The target is a lipocalin-like protein from an unclassified Marinobacter.

Target sequence, possibly a single domain: MTKFIFALTATLLLTACGSSNIEPFLGTWIEVKDNGYEQMTLTVTKDSSDKVNMLHDRIITKTNVTFLVSDEKLVDLRNDQTKFELDGDYLVTVDADPTRYQKK

Starting antibody Fv, with its heavy chain (HC) and light chain (LC) each numbered sequentially: VH: EVQLVESGGGLVQPGGSLRLSCAASGFTLSDYGMHWVRQAPGKGLEWVAYIDPDRGITYYADSVKGRFTISADTSKNTAYLQMNSLRAEDTAVYYCARNPEFDPDKNESFDALEYWGQGTLVTVSS VL: DIQMTQSPSSLSASVGDRVTITCRASQSVKYYLAWYQQKPGKAPKLLIYSADKLQSGVPSRFSGSRSGTDFTLTISSLQPEDFATYYCQQGYDVPWTFGQGTKVEIK

Predicted complex (target, then binder):
Amino acid sequence: MTKFIFALTATLLLTACGSSNIEPFLGTWIEVKDNGYEQMTLTVTKDSSDKVNMLHDRIITKTNVTFLVSDEKLVDLRNDQTKFELDGDYLVTVDADPTRYQKK
Amino acid sequence: EVQLVESGGGLVQPGGSLRLSCAASGFTLSDYGMHWVRQAPGKGLEWVAYIDPDRGITYYADSVKGRFTISADTSKNTAYLQMNSLRAEDTAVYYCARNPEFDPDKNESFDALEYWGQGTLVTVSS
Amino acid sequence: DIQMTQSPSSLSASVGDRVTITCRASQSVKYYLAWYQQKPGKAPKLLIYSADKLQSGVPSRFSGSRSGTDFTLTISSLQPEDFATYYCQQGYDVPWTFGQGTKVEIK
Repeated sequence: MTKFIFALTATLLLTACGSSNIEPFLGTWIEVKDNGYEQMTLTVTKDSSDKVNMLHDRIITKTNVTFLVSDEKLVDLRNDQTKFELDGDYLVTVDADPTRYQKK
Repeated sequence: EVQLVESGGGLVQPGGSLRLSCAASGFTLSDYGMHWVRQAPGKGLEWVAYIDPDRGITYYADSVKGRFTISADTSKNTAYLQMNSLRAEDTAVYYCARNPEFDPDKNESFDALEYWGQGTLVTVSS
Repeated sequence: DIQMTQSPSSLSASVGDRVTITCRASQSVKYYLAWYQQKPGKAPKLLIYSADKLQSGVPSRFSGSRSGTDFTLTISSLQPEDFATYYCQQGYDVPWTFGQGTKVEIK
């Protein structure tokens, strides 16, 4: 009896952990911008179980960056700095003048 | 080796037309955004026009909108600036420039112009 | 359009001096700020991108920094080849705009 409950619990935990590591980041995010003409669009797709690709898309430029996902943060693989984090329903840049993105 | 070579500058009367060329080598033009930037004699830099040949997107400074047309011919690996209804204030050296090379190690360089041509002089004078 | 205001318009300095050039944006441009060097008769050369990142092949005496909408280019020890005009440029919003330039002259 105890073995079946533990096995079922372990299965559910594995499923939940796999989905929740990168899943909150996936999709399309639109810059929350009060002024100016050009909004950044971030398109986030799976790269691997713990990494995502983010396409930065504006009128002039289009750039793809791969991030490591760690504890609801996106870590830049080039310098090990946290660049984005989740804040409620927003994706927010980690800097002195944060940019907020809202999921489309 | 990335190179950009402008040509087609010269002396033209007000109201006239001129077409500038930007011959690209060392990269495929349709893979990058291309810009025209001008500099009046003794003055600063002014951004003029942009094209993304892959997406078919163009954008123009207000000072040239409706008079200038940026285009690209990918078979010739060349960008163009068609300049119509020229005015004295269009007198400048015209540079073509390219967005940074996309590199996973440098992929934050989308806010700058990494490669520039030598410039071609356009003089609009009666 | 986002206005970029450079100061000073010109300065005189000696080899070995620390030189500081400031650029102010009329609204936030985040970190989308580049610095260029231009010598007479030549095209501009990219020095700094993303406000504080040194372009490949640029000497380490050049550095950039940001405080809100104020950006600074610093040359820690001016060299003879650094006498030129310097421009900032914002890449945050269309149209891209440049500062009016700062001419660095030999004293």

All structures and binding outcomes here are model predictions, and experiments might show something different.

## Candidate 1

Problem: Suppose someone swaps HC Phe110Tyr/LC Asp93Lys into the starting design. Is that an upgrade for binding?

Solution: No, a predicted downgrade. HC Phe110 originally packs against target Thr61, while LC Asp93 forms a salt bridge with target Lys33 and hydrogen-bonds to the backbone of Tyr37 and Glu38. The candidate cannot be placed reliably on the target. Lysine facing lysine may be unfavorable, but neither substitution is tested alone.

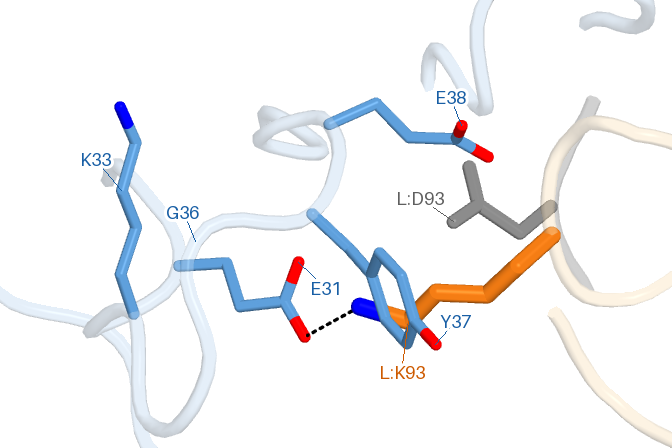
LC Asp93Lys near target Lys33, Tyr37 and Glu38, with the old side chain gray, the new one orange and target residues blue. Dashes in these pictures mark polar contacts in a single prediction; the discussion ignores those that don't recur across predictions.

## Candidate 2

Problem: If I introduce HC Phe110Pro, does binding go down?

Solution: Yes, it is predicted to drop. Proline replaces the ring resting on target Thr61, and no dependable pose emerges. It also constrains the backbone, so it may disturb the shape of CDR-H3. The starting design remains the running best.

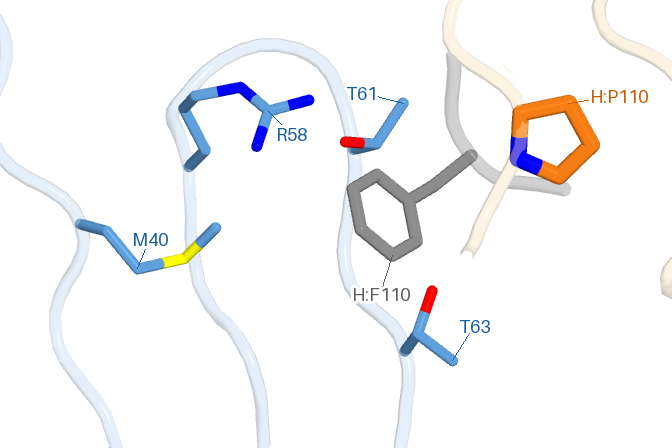
HC Phe110Pro near target Arg58, Thr61 and Thr63.

## Candidate 3

Problem: Is HC Tyr50Phe a gain or a loss for binding?

Solution: Seemingly a loss, as modelled. This CDR-H2 tyrosine packs on target Ile60 and hydrogen-bonds to its backbone. Phenylalanine packs on target Ile59 and Ile60 but lacks the hydroxyl for that bond. Hydrogen bonds from HC Arg55 to target Arg58 and LC Tyr92 to target Glu31 also vanish, suggesting that the hydroxyl helps seat the binder.

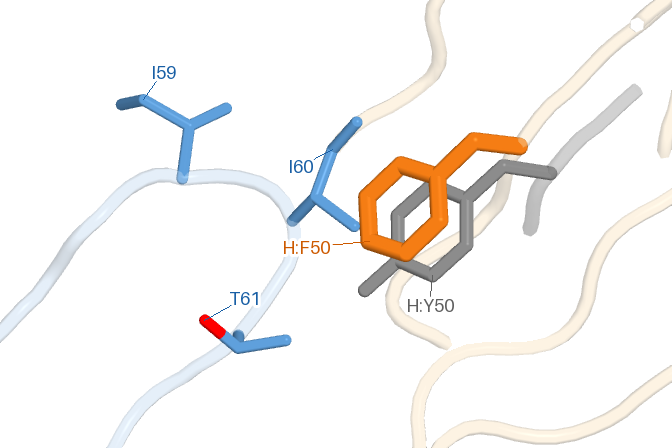
HC Tyr50Phe beside target Ile59, Ile60 and Thr61.

## Candidate 4

Problem: Would swapping in HC Asn107Gln/LC Pro95Leu be an upgrade?

Solution: Yes, a predicted upgrade, and both substitutions enter the running best. HC Asn107 hydrogen-bonds to target Arg78, whereas glutamine only grazes it and Thr63. LC position 95 has no lasting contact either way.

The pose shifts, however. HC Asp111 gains a salt bridge with target Arg58, plus a hydrogen bond and packing with Thr61. HC Phe110 stops packing on target Thr61, and HC His35 on Ile60. The newly engaged aspartate may explain the gain, though neither substitution can be credited alone.

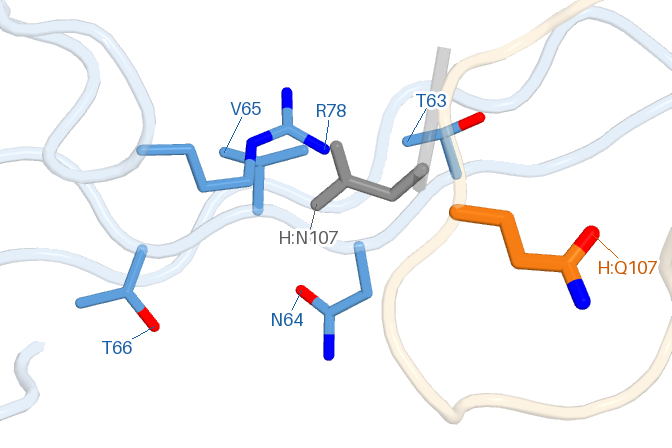
HC Asn107Gln near target Thr63, Val65 and Arg78.

## Candidate 5

Problem: If I add HC Tyr50Leu/LC Tyr92Gln to the running best, does binding fall?

Solution: Yes, the prediction falls sharply. HC Tyr50 packs on target Ile60 and bonds to its backbone. LC Tyr92 hydrogen-bonds to target Asn35 and, through its own backbone, to Arg58. With both tyrosines replaced, no reliable pose is found, and their separate roles cannot be untangled.

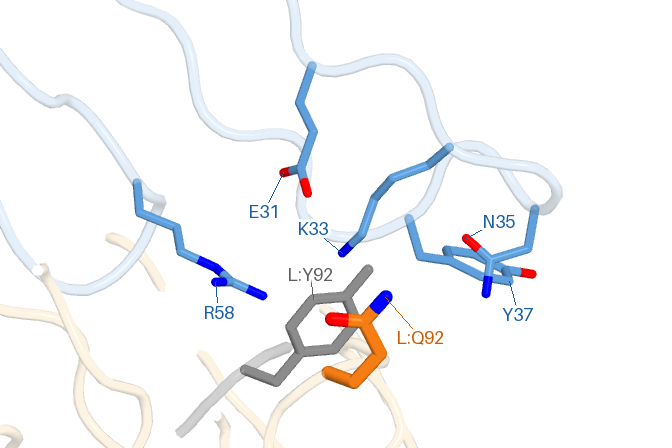
LC Tyr92Gln near target Asn35, Tyr37 and Arg58.

## Candidate 6

Problem: Would you call LC Asp93Asn/Leu95Pro a gain or a loss?

Solution: A large predicted loss. LC Asn93 keeps the packing on target Tyr37 but trades the aspartate's bond to the Glu38 backbone for one to Lys33. The restored LC Pro95 makes no steady contact. The pose moves, bringing HC Pro104 onto target Arg78 and removing HC Asp111's packing on Thr61. Either the lost charge or the stiffer CDR-L3 could be responsible.

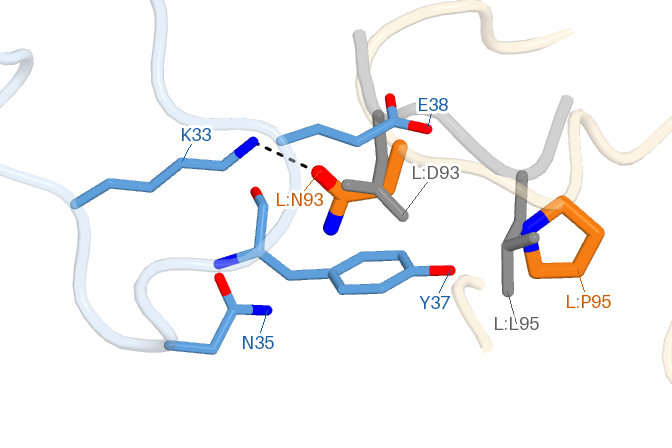
LC Asp93Asn/Leu95Pro with target Lys33, Tyr37 and Glu38.

## Candidate 7

Problem: Suppose HC Asn99Gln is swapped in. Is that an upgrade?

Solution: No, a steep predicted downgrade. This CDR-H3 asparagine hydrogen-bonds to the backbone of target Ile60. Glutamine offers the same amide, yet the complex has no trustworthy pose, suggesting too little room for a longer side chain.

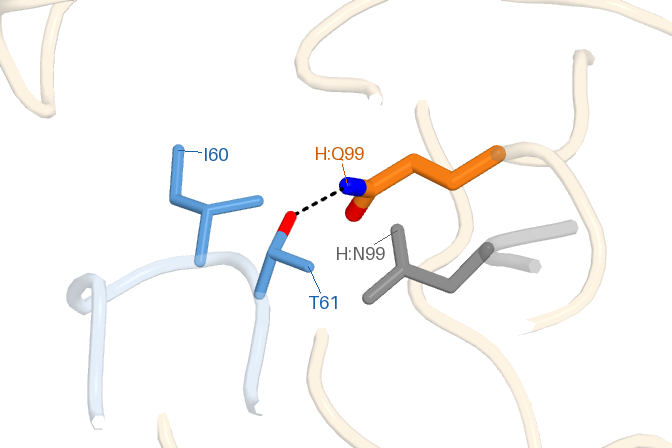
HC Asn99Gln beside target Ile60 and Thr61.

## Candidate 8

Problem: If I introduce HC Arg55Glu/LC Gln27Tyr, does binding go down?

Solution: No, it is predicted to hold about steady, and neither substitution is kept. HC Arg55 forms a salt bridge with target Asp57 and bonds to the Ile59 backbone, but lies near the like-charged Lys62. Glutamate makes no lasting contact. LC Gln27 bonds to and packs on target Tyr37, while tyrosine packs on Tyr37 and Asn35 and bonds to the latter. The effects may cancel, or both may be small.

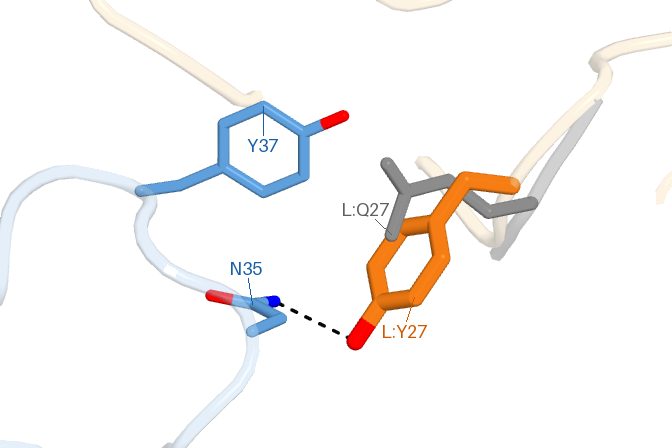
LC Gln27Tyr beside target Asn35 and Tyr37.

## Candidate 9

Problem: In your view, is HC Tyr59Val a gain or a loss?

Solution: A heavy loss in the prediction. The CDR-H2 tyrosine packs on target Ile59, which valine seems too short to reach. LC Gln27 also loses its hold on target Tyr37, so the ring may help position both chains.

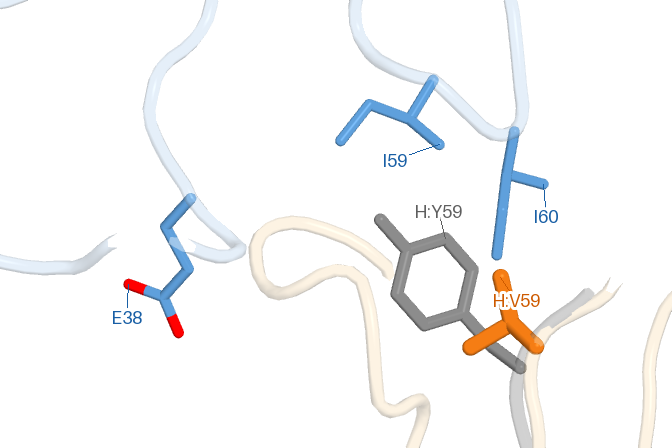
HC Tyr59Val near target Glu38, Ile59 and Ile60.

## Candidate 10

Problem: Would swapping in HC Phe102Leu be an upgrade?

Solution: No, more of a wash as computed, so it is not carried forward. HC Phe102 packs on target Thr63 in the starting design but has no steady contact in the running best. Leucine has none either, which probably explains the indifference.

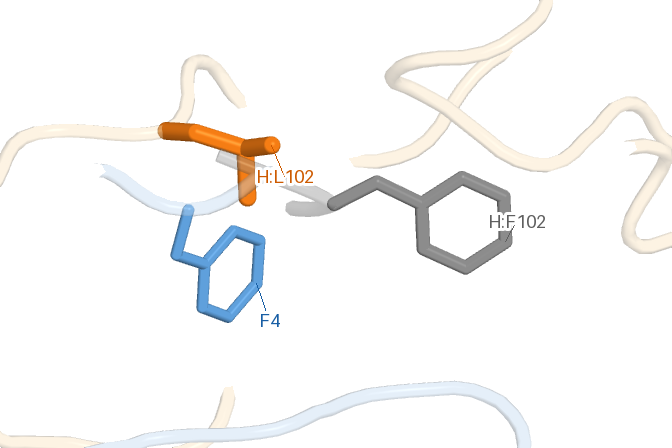
HC Phe102Leu with target Phe4, the old binder laid onto the new pose.

## Candidate 11

Problem: Does binding go down with LC Trp96Leu?

Solution: Yes, it is expected to drop a long way. The CDR-L3 tryptophan packs against target Ile60, and with leucine the binder has no convincing placement. Being hydrophobic is apparently not enough here, and the broad ring may be what supports the isoleucine.

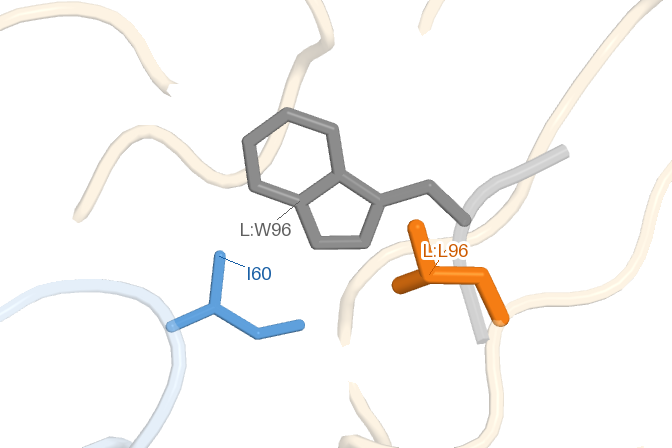
LC Trp96Leu beside target Ile60.

## Candidate 12

Problem: Is HC Tyr59Asn a gain or a loss?

Solution: Seemingly a large loss, by prediction. Asparagine only brushes target Ile59, where tyrosine packs, and LC Ile2 and Gln27 both lose contact with target Tyr37. Polar asparagine and nonpolar valine fare alike, pointing to a need for the ring's size and reach.

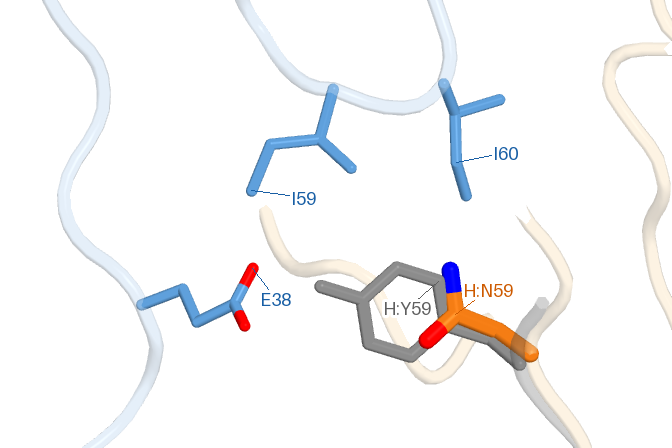
HC Tyr59Asn near target Glu38, Ile59 and Ile60.

## Candidate 13

Problem: Suppose someone swaps in HC His35Leu/LC Gln27Tyr. Is that an upgrade?

Solution: No, a major predicted downgrade. At HC position 35, in CDR-H1, both side chains merely skim target Ile60. LC Tyr27 packs on target Asn35 and Tyr37 but lacks glutamine's hydrogen bond. These modest changes do not explain the size of the drop. LC Gln27Tyr also appears in the neutral candidate 8, which casts suspicion on HC His35Leu without isolating it.

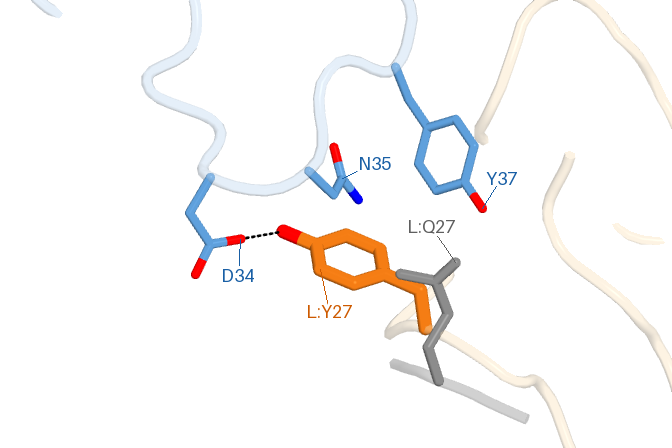
LC Gln27Tyr near target Asp34, Asn35 and Tyr37.

## Candidate 14

Problem: If I introduce HC Lys106Arg/Asp111Gly, does binding go down?

Solution: Yes, predicted binding plunges. HC Lys106 only grazes target Asn64, whereas HC Asp111 engages target Arg58 and Thr61. The candidate has no reliable pose. Glycine's missing carboxylate is the likelier cause, though the arginine could contribute.

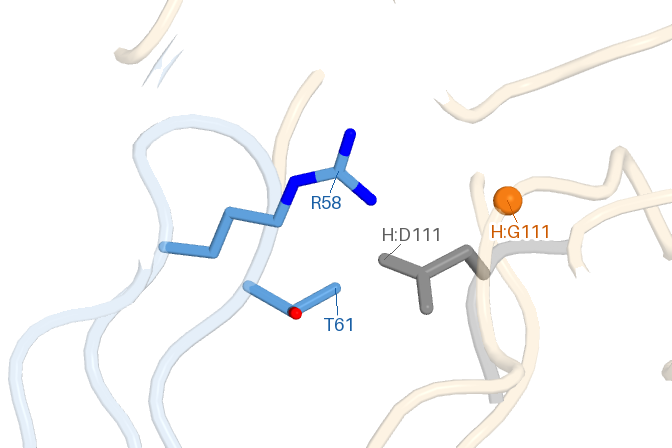
HC Asp111Gly beside target Arg58 and Thr61.

## Candidate 15

Problem: Would you judge HC Asp52Asn a gain or a loss?

Solution: A predicted gain, and it joins the running best. Neither side chain at this CDR-H2 position steadily touches the target. Elsewhere, HC His35 regains its packing on target Ile60, while HC Asn99 loses its bond to that residue's backbone. Removing the charge may act indirectly, but the contacts give no clear reason.

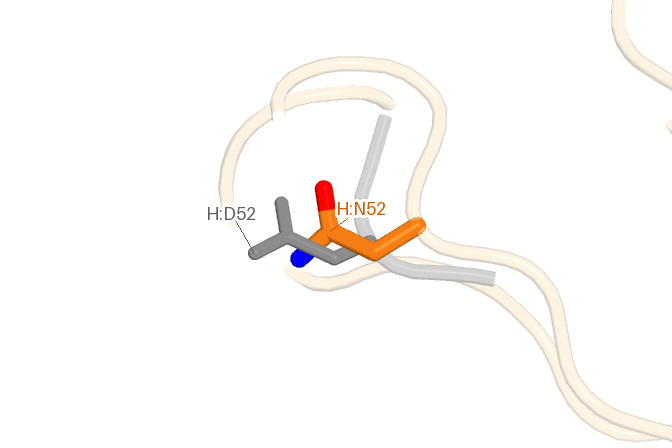
HC Asp52Asn, with no target residue close enough to be drawn.

## Candidate 16

Problem: Would swapping in HC Asp111Tyr be an upgrade?

Solution: No, a severe predicted downgrade. The aspartate pairs with target Arg58 and hydrogen-bonds to Thr61, and tyrosine leaves no credible pose. Together with the glycine result, this suggests that the site needs a compact, negatively charged side chain.

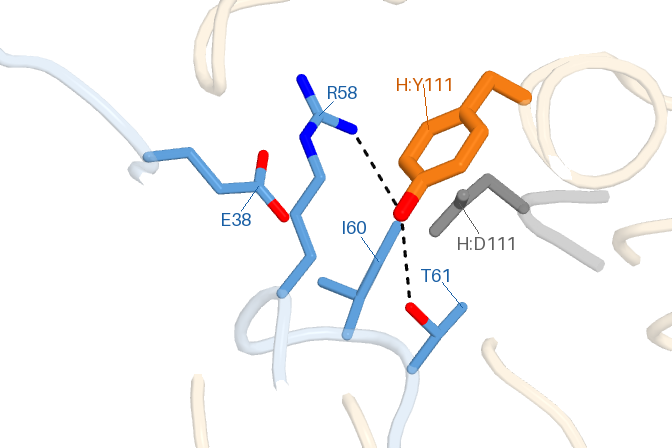
HC Asp111Tyr near target Arg58, Ile60 and Thr61.

## Candidate 17

Problem: If I introduce LC Tyr92Phe, does binding fall?

Solution: Yes, it falls steeply in the prediction. Phenylalanine keeps the backbone bond to target Arg58 and packs on Tyr37, but cannot hydrogen-bond to Asn35. LC Tyr32, Asp93 and Lys30 lose bonds to target Arg58, Glu38 and Pro98, respectively. Bonds gained from HC Asn99 to target Ile60 and LC Lys30 to target Thr99 apparently do not compensate. The tyrosine may be holding the light chain's polar network in place.

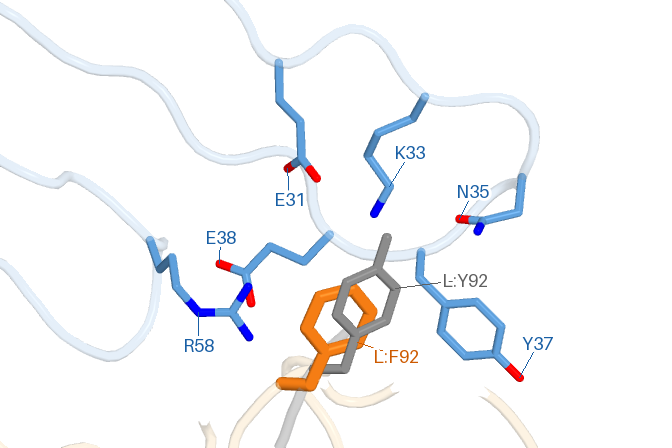
LC Tyr92Phe near target Asn35, Tyr37 and Arg58.

## What the target wants

The overall best is candidate 15, which carries HC Asp52Asn/Asn107Gln and LC Pro95Leu. It has a confidently modelled interface and is predicted to bind far better than the starting design.

Final sequence: VH: EVQLVESGGGLVQPGGSLRLSCAASGFTLSDYGMHWVRQAPGKGLEWVAYINPDRGITYYADSVKGRFTISADTSKNTAYLQMNSLRAEDTAVYYCARNPEFDPDKQESFDALEYWGQGTLVTVSS VL: DIQMTQSPSSLSASVGDRVTITCRASQSVKYYLAWYQQKPGKAPKLLIYSADKLQSGVPSRFSGSRSGTDFTLTISSLQPEDFATYYCQQGYDVLWTFGQGTKVEIK

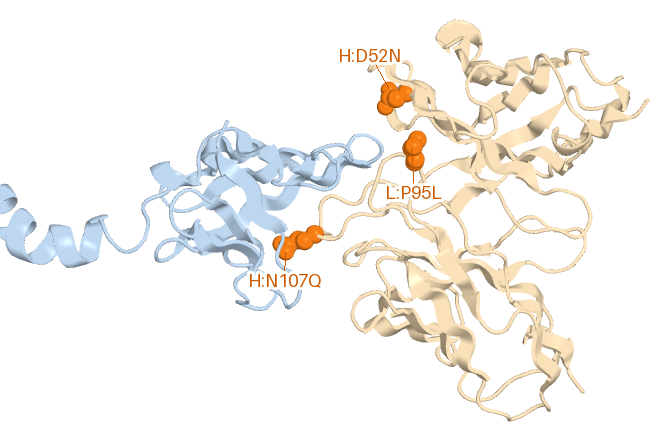
The final complex, with the target pale blue, the binder pale orange and side chains that differ from the start as orange spheres.

The predictions favor a binder built around the target loop from Arg58 to Ile60. Its isoleucines suit large rings, with HC Tyr59 on Ile59 and HC Tyr50, HC His35 and LC Trp96 on Ile60. Target Arg58 and Thr61 suit a short acidic partner at HC Asp111, and LC Tyr32 and the backbone of LC Gly91 and Tyr92 also bond to Arg58.

Target Asn35, Tyr37 and Glu38 take hydrogen-bonding side chains at LC Tyr92, Gln27 and Asp93. Target Asp97 pairs with the positive LC Lys30 and Arg66, although no candidate tests these.

The favored substitutions lie at the margins or out of contact: neutral asparagine at HC 52, and HC Gln107, which ends up packing on target Val65, together with LC Leu95. The predictions argue against shrinking the rings at HC 59 and LC 96, removing the hydroxyls of HC Tyr50 and LC Tyr92, lengthening HC Asn99, putting proline at HC 110, or giving up the carboxylate of HC Asp111.